Q: The target is the GatB/YqeY domain-containing protein from Terrabacteria group.
Target sequence: MSQIVETITSQWKDAMKSGDALRKETLSSLRAAIKKAEIDARTGIELDETARQVIIDKEAKKRRESIEEYTKANRIDLADKEKAELEIIAEFLPQQMNDDELLVIVRDSISEVGAASAKEMGKVMGVLVPKIAGRADGKKASNLVKELLSQ
Starting minibinder: SLDDELRDFLISFIEERISDDSDEDDFLDILGDFYNEEMDEFDDSYAAQLAYVFFKQYYRRWKRSR

This is the structural model for those sequences.
């Protein structure tokens, strides 16, 4: 069974051998972020795939925010470095959902739980997040759930 | 960091609401309350998914301590 961490580690080793310093450092930071989250959880067990996808997505979004800030500050040299890191991180994210796909999955998740009101928000998110982890904007997803449950 | 702030806030939110006889449905109700009452205070696009991750981590640790 292929796991994201095994793939990241394999590519990290390949980057060391080929002397690709940026790729090595970027993959090392991904490994560190996942390891830190495992340690911070204090569960004594590995993160599940959903959690790993969420952490990788967070690392990608941090780079997007940095690109925007460096561009506004006219620091194109720093923005270009962040873009190169983002391209590497994005290799480990699945294809992103569009808004129509997200709406379908949100409606399916509400139906699966049988949710009728905002009181079931937690149950809906419990089914929804594993389906969208790393593929969609989590705030947009939770806002859609709130909207549909508040009718 | 934002991650640490979100985690600490979520842990406090859970600990104020759980009891020794809480079950998984009680935990999901607490998560729903967090999303409905507190999530708007976190304006980062990843915060909603990360809250789920931290919540699930807390539940796993709590369940194993039983």
């Amino acid at each position: 069974m292929s796991q994201i961490v095994e793939t990241i580690t394999s590519q990290w080793k390949d980057a060391m051998k080929s002397g690709d310093a940026l790729r090595k450092e970027t993959l090392s930071s991904l490994r560190a972020a996942i390891k830190k989250a495992e340690i911070d959880a204090r569960t004594g067990i590995e993160l599940d795939e959903t959690a790993r996808q969420v952490i990788i997505d967070k690392e990608a979004k941090k780079r997007r925010e940095s690109i925007e800030e460096y561009t506004k500050a006219n620091r194109i040299d720093l923005a270009d470095k962040e873009k190169a890191e983002l391209e590497i991180i994005a290799e480990f994210l699945p294809q992103q959902m569009n808004d129509d796909e997200l709406l379908v999955i949100v409606r399916d998740s509400i139906s699966e739980v049988g949710a009728a009101s905002a009181k079931e928000m937690g149950k809906v998110m419990g089914v929804l997040v594993p389906k969208i982890a790393g593929r969609a904007d989590g705030k947009k997803a939770s806002n859609l759930v709130k909207e549909l449950l508040s009718q | 960091s934002l991650d640490d702030e979100l985690r600490d806030f979520l842990i406090s939110f859970i600990e104020e609401r759980i009891s020794d006889d809480s079950d998984e449905d009680d935990f999901l109700d607490i998560l729903g309350d967090f999303y409905n009452e507190e999530m708007d205070e976190f304006d980062d696009s990843y915060a909603a998914q990360l809250a789920y991750v931290f919540f699930k981590q807390y539940y796993r640790r709590w369940k194993r301590s039983r």
All structures and all verdicts on binding here are computed predictions, not measurements. The first candidate carries L28->A + Y35->F, both in binder helix 2. The binder's L28 packs against the target's G122 and K123. Its Y35 packs against the target's M121 and M125, and its backbone hydrogen-bonds to the target's K146. What happens?

A: The candidate is far less likely to bind, by the model, so the starting design remains the current lead. Neither A28 nor F35 ends up in a reliably placed complex. Alanine offers much less nonpolar surface than leucine, and phenylalanine lacks tyrosine's hydroxyl; either loss could matter, and the pair can't be separated.

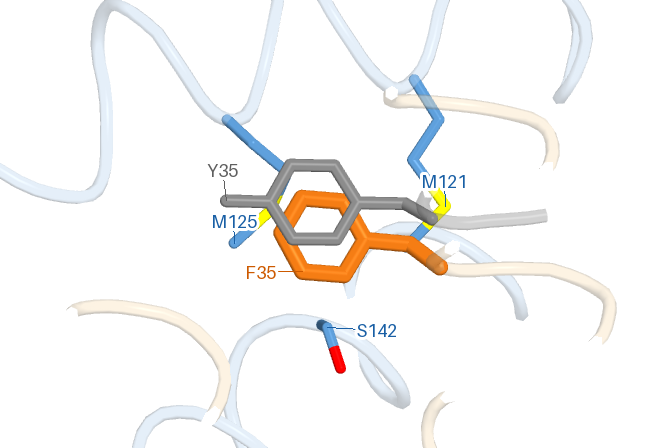
Y35->F in close-up, old side chain gray and new one orange, with the target's M121, M125 and S142 in blue. The close-ups each come from a single predicted structure, whose polar contacts are dashed; some don't hold up in repeat predictions, and the text doesn't count them.

Q: Next is Y35->M + Q49->N, again on the starting design. The binder's Q49, in helix 3, packs against the target's V54, V129, I132 and G138, and its side chain hydrogen-bonds to the backbone of the target's A136. Does a shorter amide do as well?

A: This candidate is strongly disfavored by the calculation, and the lead stands. The model finds no dependable pose, so there are no new contacts to read. Asparagine keeps the amide but is one carbon shorter, which may cost it reach; methionine at 35 gives up the aromatic ring. Either could contribute.

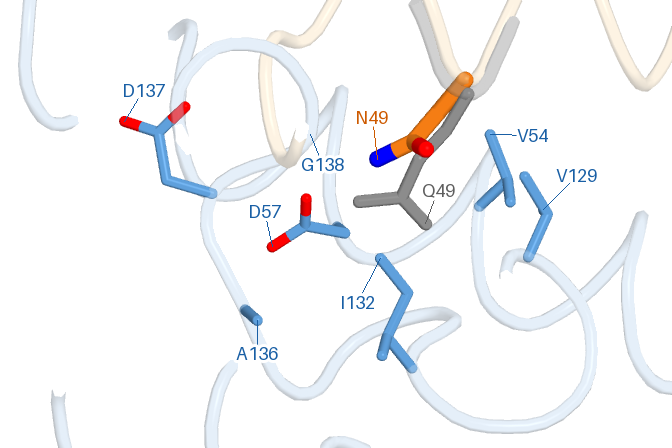
Q49->N laid onto the earlier design's pose, near the target's V54, V129, I132, A136 and G138.

Q: What about R7->F + G32->A? In helix 1, the binder's R7 forms a salt bridge with the target's D40. In helix 2, the binder's G32 only grazes the target's M121 and G122.

A: Predicted affinity falls sharply, and the lead is unchanged. The binding pose is not trustworthy for either new residue. Phenylalanine has no charge to pair with the target's D40, a likely part of the problem, though the added methyl at 32 could also matter.

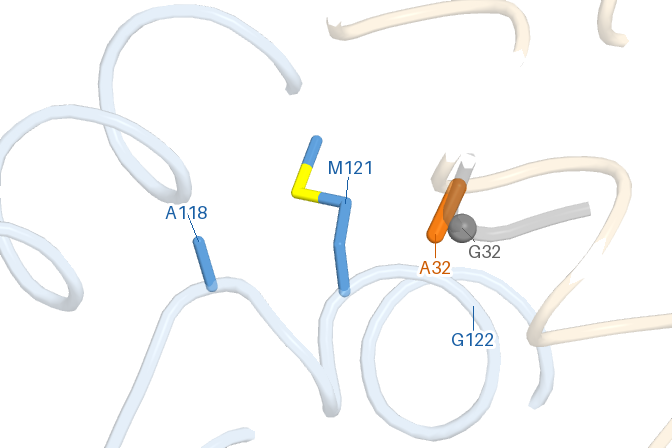
G32->A laid onto the earlier design's pose, beside the target's A118, M121 and G122.

Q: Then L28->Y + G32->N, also on the starting design. The binder's L28 still sits on the target's G122 and K123, with G32 one helical turn along, lightly touching M121 and G122 of the target. Is there room for larger side chains?

A: Apparently not for both: the candidate is predicted to bind much worse, and the lead holds. No convincing complex emerges. Both replacements are bulkier, so crowding against the target is a plausible cause, but which one matters more is unresolved.

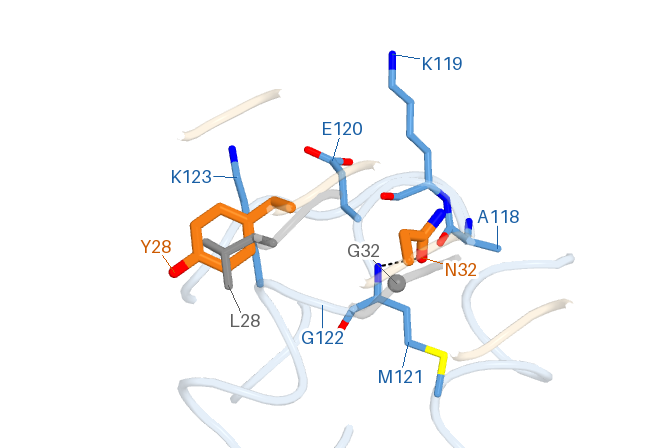
G32->N and L28->Y in close-up, with the target's A118, M121, G122 and K123.

Q: Now G32->H + V53->L. The binder's V53, in helix 3, packs against the target's A51 and V54, while G32 has the same light contact as before. How does this fare?

A: It is computed to be highly unfavorable, and the starting design stays in front. The predicted placement is again unreliable. Histidine is far larger than glycine, and leucine is slightly larger than valine, so excess size is a reasonable suspicion at either site.

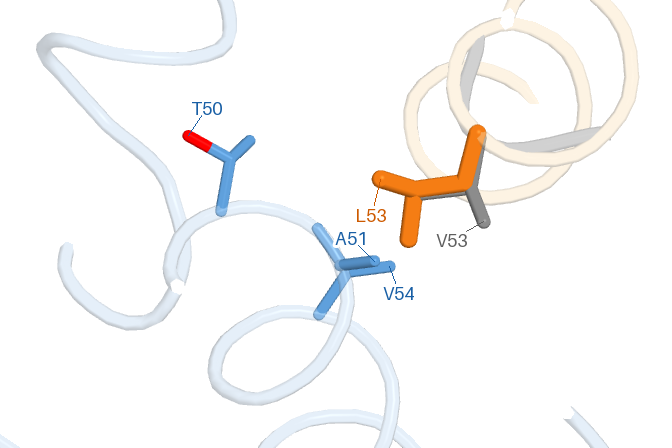
V53->L laid onto the earlier design's pose, near the target's T50, A51 and V54.

Q: The next candidate is Y46->N + F54->I, both in helix 3. The binder's Y46 packs against the target's K58 and K61. Its F54 has no lasting contact with the target. Does trading away two aromatic rings hurt?

A: No, the candidate is predicted to bind better and becomes the current lead, carrying both mutations. N46 still packs against the target's K58 and K61, and I54 still touches nothing on the target. Some contacts elsewhere disappear: the binder's L31 no longer packs on the target's G122, and S45 loses its backbone hydrogen bond to the target's G138. A small polar side chain may suit the two lysines better than a bulky ring, but the contacts don't show what F54->I adds.

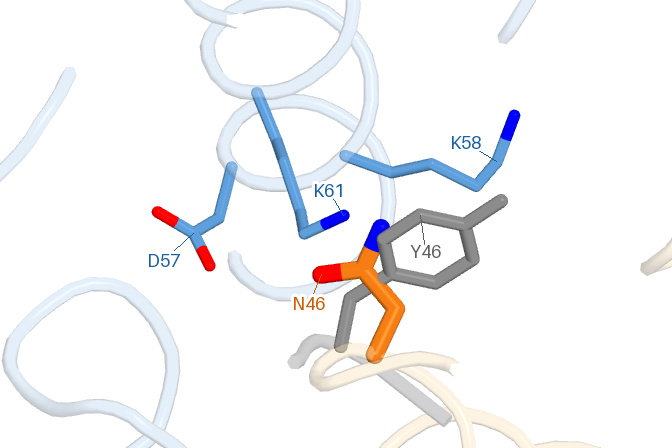
Y46->N in close-up, with the target's D57, K58 and K61.

Q: On that new lead, try R7->I + N46->V. The binder's R7 is paired with the target's D40, though it also lies near the like-charged K36 of the target. The binder's N46 packs against the target's K58 and K61.

A: This is far less likely to bind, by the model, so the lead keeps R7 and N46. I7 merely brushes the target's D40 and the salt bridge is gone, while V46 retains its contacts with both lysines. Loss of the charge pair at position 7 is the clearest likely cause, but valine's nonpolar side chain beside the lysines may also count against it.

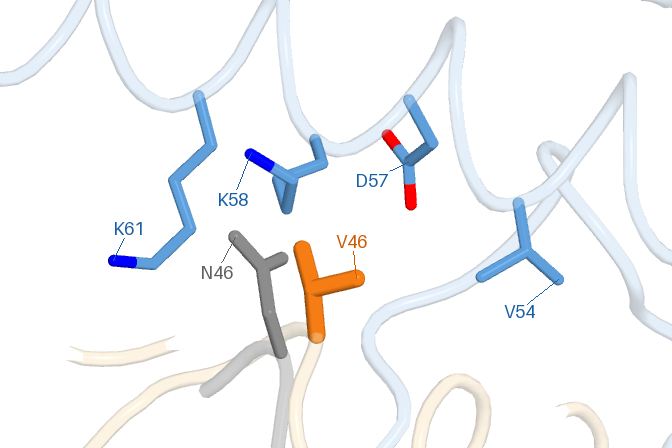
N46->V in close-up, with the target's V54, D57, K58 and K61.

Q: What does D29->N + A48->P do? The binder's D29, in helix 2, barely reaches the target's K119. Its A48, near the start of helix 3, lightly touches the target's G138, K139 and S142.

A: The calculation favors it, and both mutations join the current lead. P48 now packs properly against the target's G138, K139 and S142, and the binder's L31 regains its contact with the target's G122. N29 touches K119 as faintly as D29 did. Proline's larger nonpolar surface probably helps at 48, though the pair was tested together.

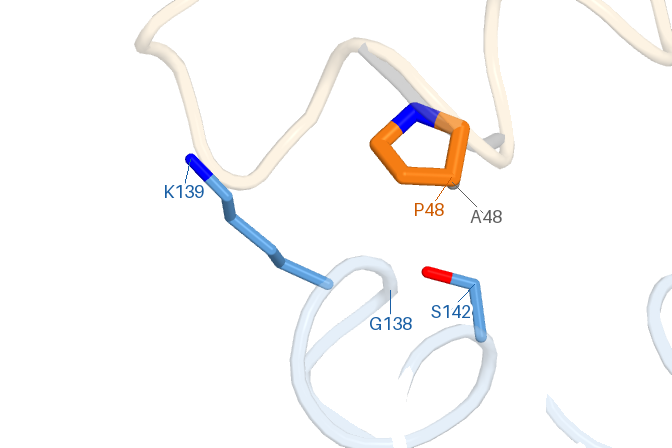
A48->P in close-up, with the target's G138, K139 and S142.

Q: If more surface is useful at 48, what about P48->Y with N36->M? The binder's N36, in helix 2, packs against the target's M121, and its side chain hydrogen-bonds to the backbone of the target's A118.

A: Predicted affinity drops steeply, and the lead retains N36 and P48. The model cannot place this complex with confidence. Methionine cannot replace asparagine's side-chain hydrogen bond, and tyrosine may be too large at 48; the result doesn't divide the blame.

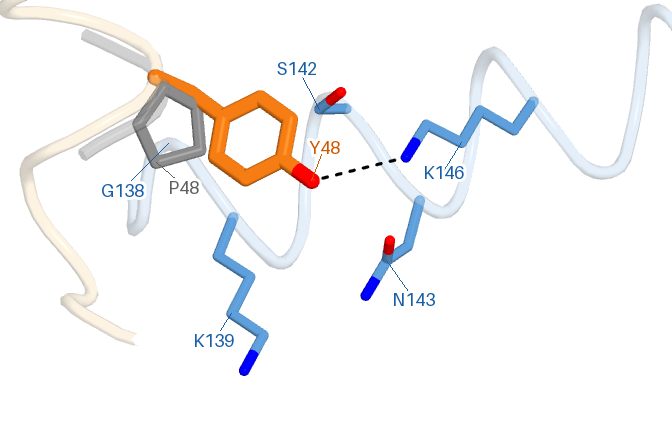
P48->Y in close-up, with the target's G138, K139, S142, N143 and K146.

Q: Next, D3->P + Y35->L on the current lead. The binder's D3, in helix 1, packs against the target's K58 and forms a salt bridge with it. Y35 keeps its contacts with the target's M121, M125 and K146.

A: It is predicted to bind far worse, so neither mutation is kept. P3 still packs on the target's K58 but has no charge for a salt bridge. L35 holds every listed contact of Y35, including the backbone hydrogen bond. The binder's Q57 and R60 gain contacts on the target's T43, I45 and E46, yet its D4 loses a salt bridge with the target's K36. The missing D3 charge pair is a likely contributor, perhaps alongside the lost aromatic ring at 35.

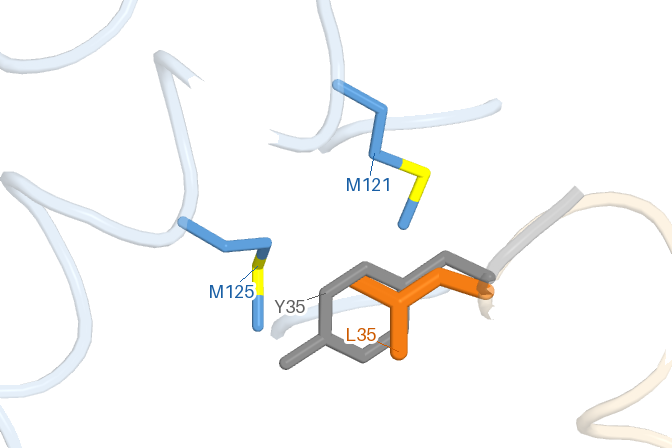
Y35->L in close-up, with the target's M121 and M125.

Q: Consider L31->F + P48->Y. The binder's L31, in helix 2, packs against the target's G122, and P48 lies on the target's G138, K139 and S142.

A: The calculation comes out heavily against it, and the lead is untouched. No firm pose supports either ring. Both new side chains are larger than the old ones, so poor fit is a sensible inference for one or both.

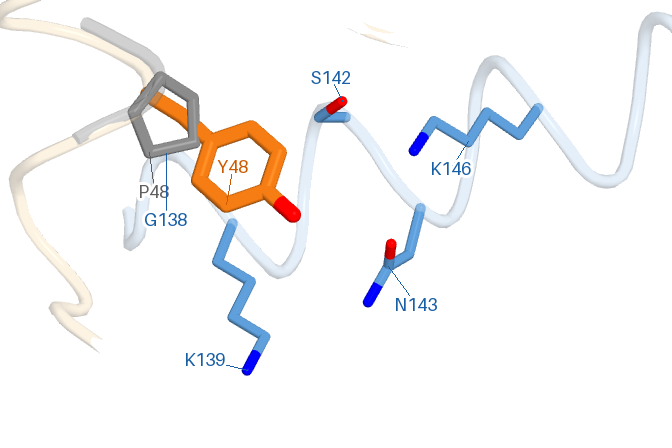
P48->Y in close-up, with the target's G138, K139, S142, N143 and K146.

Q: Now F9->R + F42->Y. The binder's F9, in helix 1, makes no steady contact with the target, and its F42, in a loop, just grazes the target's K139. Can changes this peripheral matter?

A: They do here: the candidate is more likely to bind, by the model, and becomes the current lead with both mutations. R9 still has no steady target contact. Y42 gains a hydrogen bond to the target's K139, but through its backbone, not its new hydroxyl. Elsewhere, the binder's Q57 picks up contacts with the target's T43, I45 and L47, while the binder's D4 loses its salt bridge with the target's K36. The contacts don't establish which mutation brings the gain.

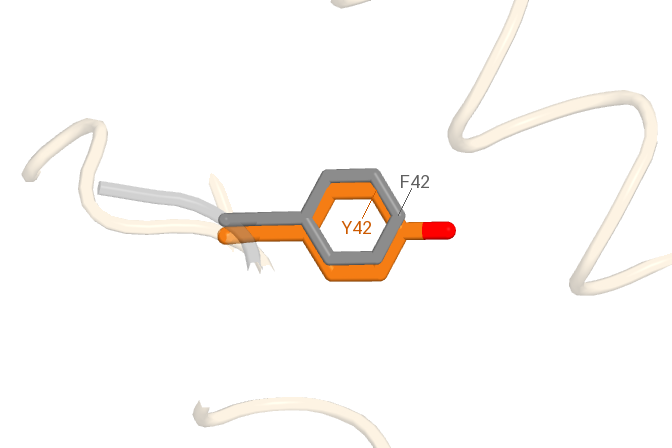
F42->Y in close-up, with no target residue near enough to be drawn.

Q: With that lead, how about Y35->L + D43->S? Y35 still packs on the target's M121 and M125, and the binder's D43, in a loop, barely touches the target's K139.

A: It is computed to be unfavorable, plainly though not drastically, and the lead stays. L35 again keeps the contacts of Y35, and S43 grazes K139 just as D43 did. The binder's R7 exchanges its salt bridge with the target's D40 for a hydrogen bond to that residue's backbone. Losing tyrosine's aromatic ring may be part of the cost, but D43->S could contribute.

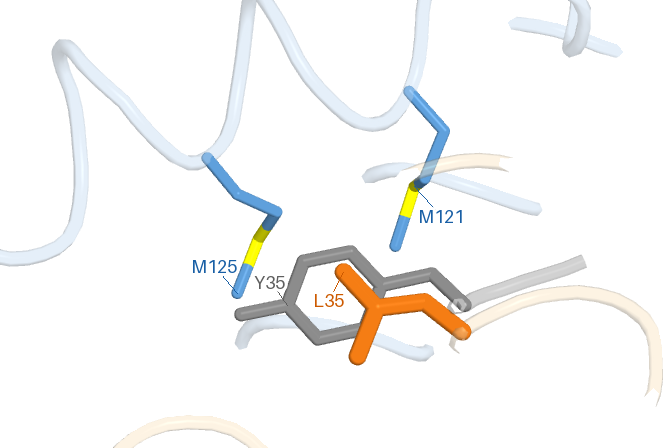
Y35->L in close-up, with the target's M121 and M125.

Q: Then D4->K + R64->P. The binder's D4, in helix 1, sits near the like-charged D40 of the target. Its R64, toward the end of helix 3, packs against the target's I45.

A: Predicted affinity is essentially unchanged, so the current lead is retained. K4 and P64 both lack steady target contacts, and the binder's L28 and Q57 lose their packing on the target's G122 and L47. The simplest inference is that neither original side chain is critical, although opposing effects could cancel.

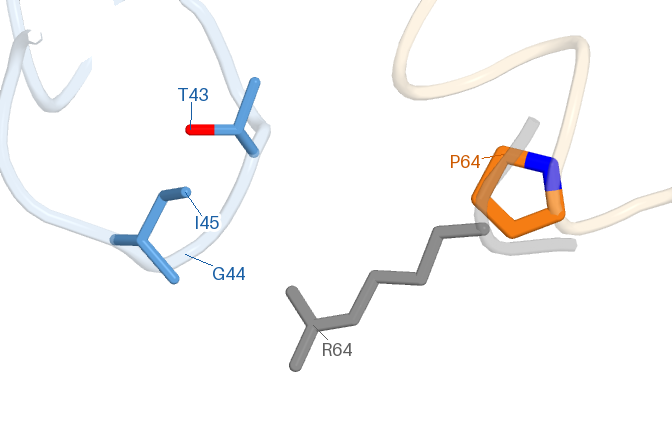
R64->P in close-up, with the target's T43, G44 and I45.

Q: What about Y35->D + S45->M? The binder's S45, in a loop, hydrogen-bonds to the target's K61 and, backbone to backbone, to the target's G138 and K139.

A: The candidate is predicted to bind much worse, and the lead stands. The model offers no credible arrangement. Aspartate puts a negative charge where an aromatic ring met two methionines, a likely mismatch; methionine at 45 also cannot supply serine's hydroxyl.

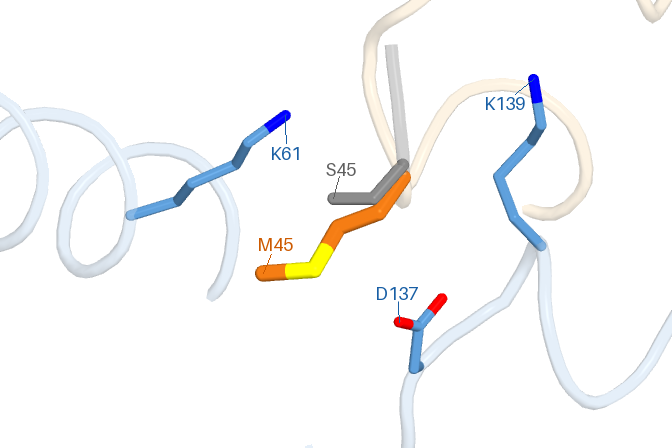
S45->M in close-up, with the target's K61, D137 and K139.

Q: Try N46->Y + P48->A, which restores the starting residues at both positions. In the lead, the binder's N46 packs on the target's K58, and P48 on the target's G138, K139 and S142.

A: It is very strongly disfavored by the calculation, so N46 and P48 remain. No secure pose is left to compare. This agrees with the earlier gains at these positions: a bulky ring at 46, a smaller nonpolar surface at 48, or both may be to blame.

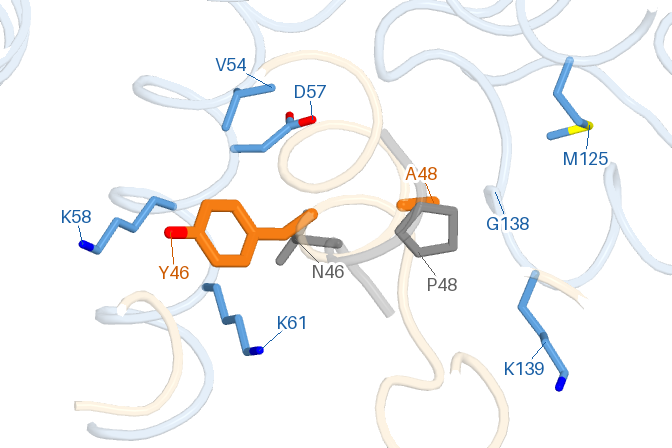
N46->Y and P48->A in close-up, with the target's K58, K61, G138 and K139.

Q: And D40->E + R64->Q? The binder's D40, in helix 2, forms a salt bridge with the target's K146, and R64 packs on the target's I45.

A: The model sees no real difference, and the lead is kept as it is. E40 only brushes the target's K139 and K146, without the salt bridge, while Q64 still packs on I45. Glutamate preserves the negative charge, which may be enough at 40.

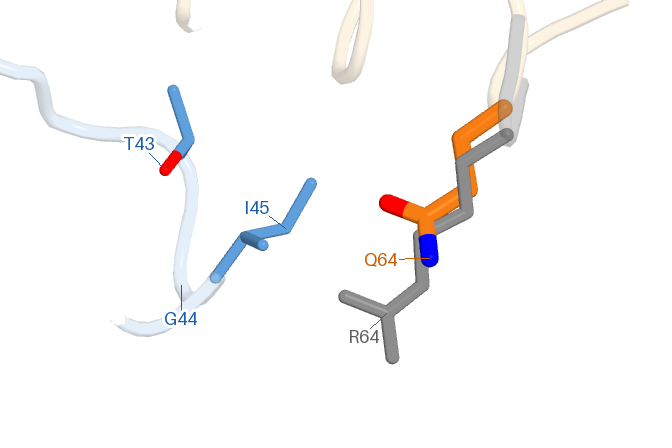
R64->Q in close-up, with the target's T43, G44 and I45.

Q: Which design is best overall, and how does it compare with the start?

A: It is the lead carrying Y46->N, F54->I, D29->N, A48->P, F9->R and F42->Y, and it is predicted to bind far better than the starting design.
Best design: SLDDELRDRLISFIEERISDDSDEDDFLNILGDFYNEEMDEYDDSNAPQLAYVIFKQYYRRWKRSR

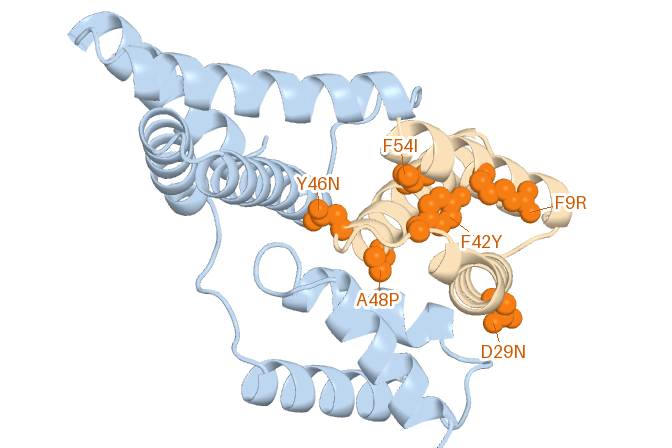
The whole final complex, target pale blue and binder pale orange, with the side chains that differ from the start as orange spheres.

Q: So what does this target want from a binder?

A: The predictions favor a tyrosine at binder position 35, against the target's M121 and M125: every candidate replacing it fares worse, though always with a second mutation. They favor a small polar asparagine at 46, beside the target's K58 and K61, and proline at 48, against G138, K139 and S142, where candidates with alanine or tyrosine do worse. Charge pairing also looks valuable, with arginine at 7 facing the target's D40 and aspartate at 3 facing its K58.

Elsewhere, the safer course is to keep glycine at 32, compact nonpolar residues at 28, 31 and 53, and the hydrogen-bonding side chains at 36, 45 and 49. Each of these rests on paired mutations, so the evidence is suggestive. Positions 4, 40 and 64 seem more forgiving of the changes tried. The main things to avoid are extra bulk in close-packed spots, lost charge partners, and the assumption that preserved contacts mean preserved binding: leucine at 35 keeps its contacts, yet both candidates carrying it are predicted to be worse.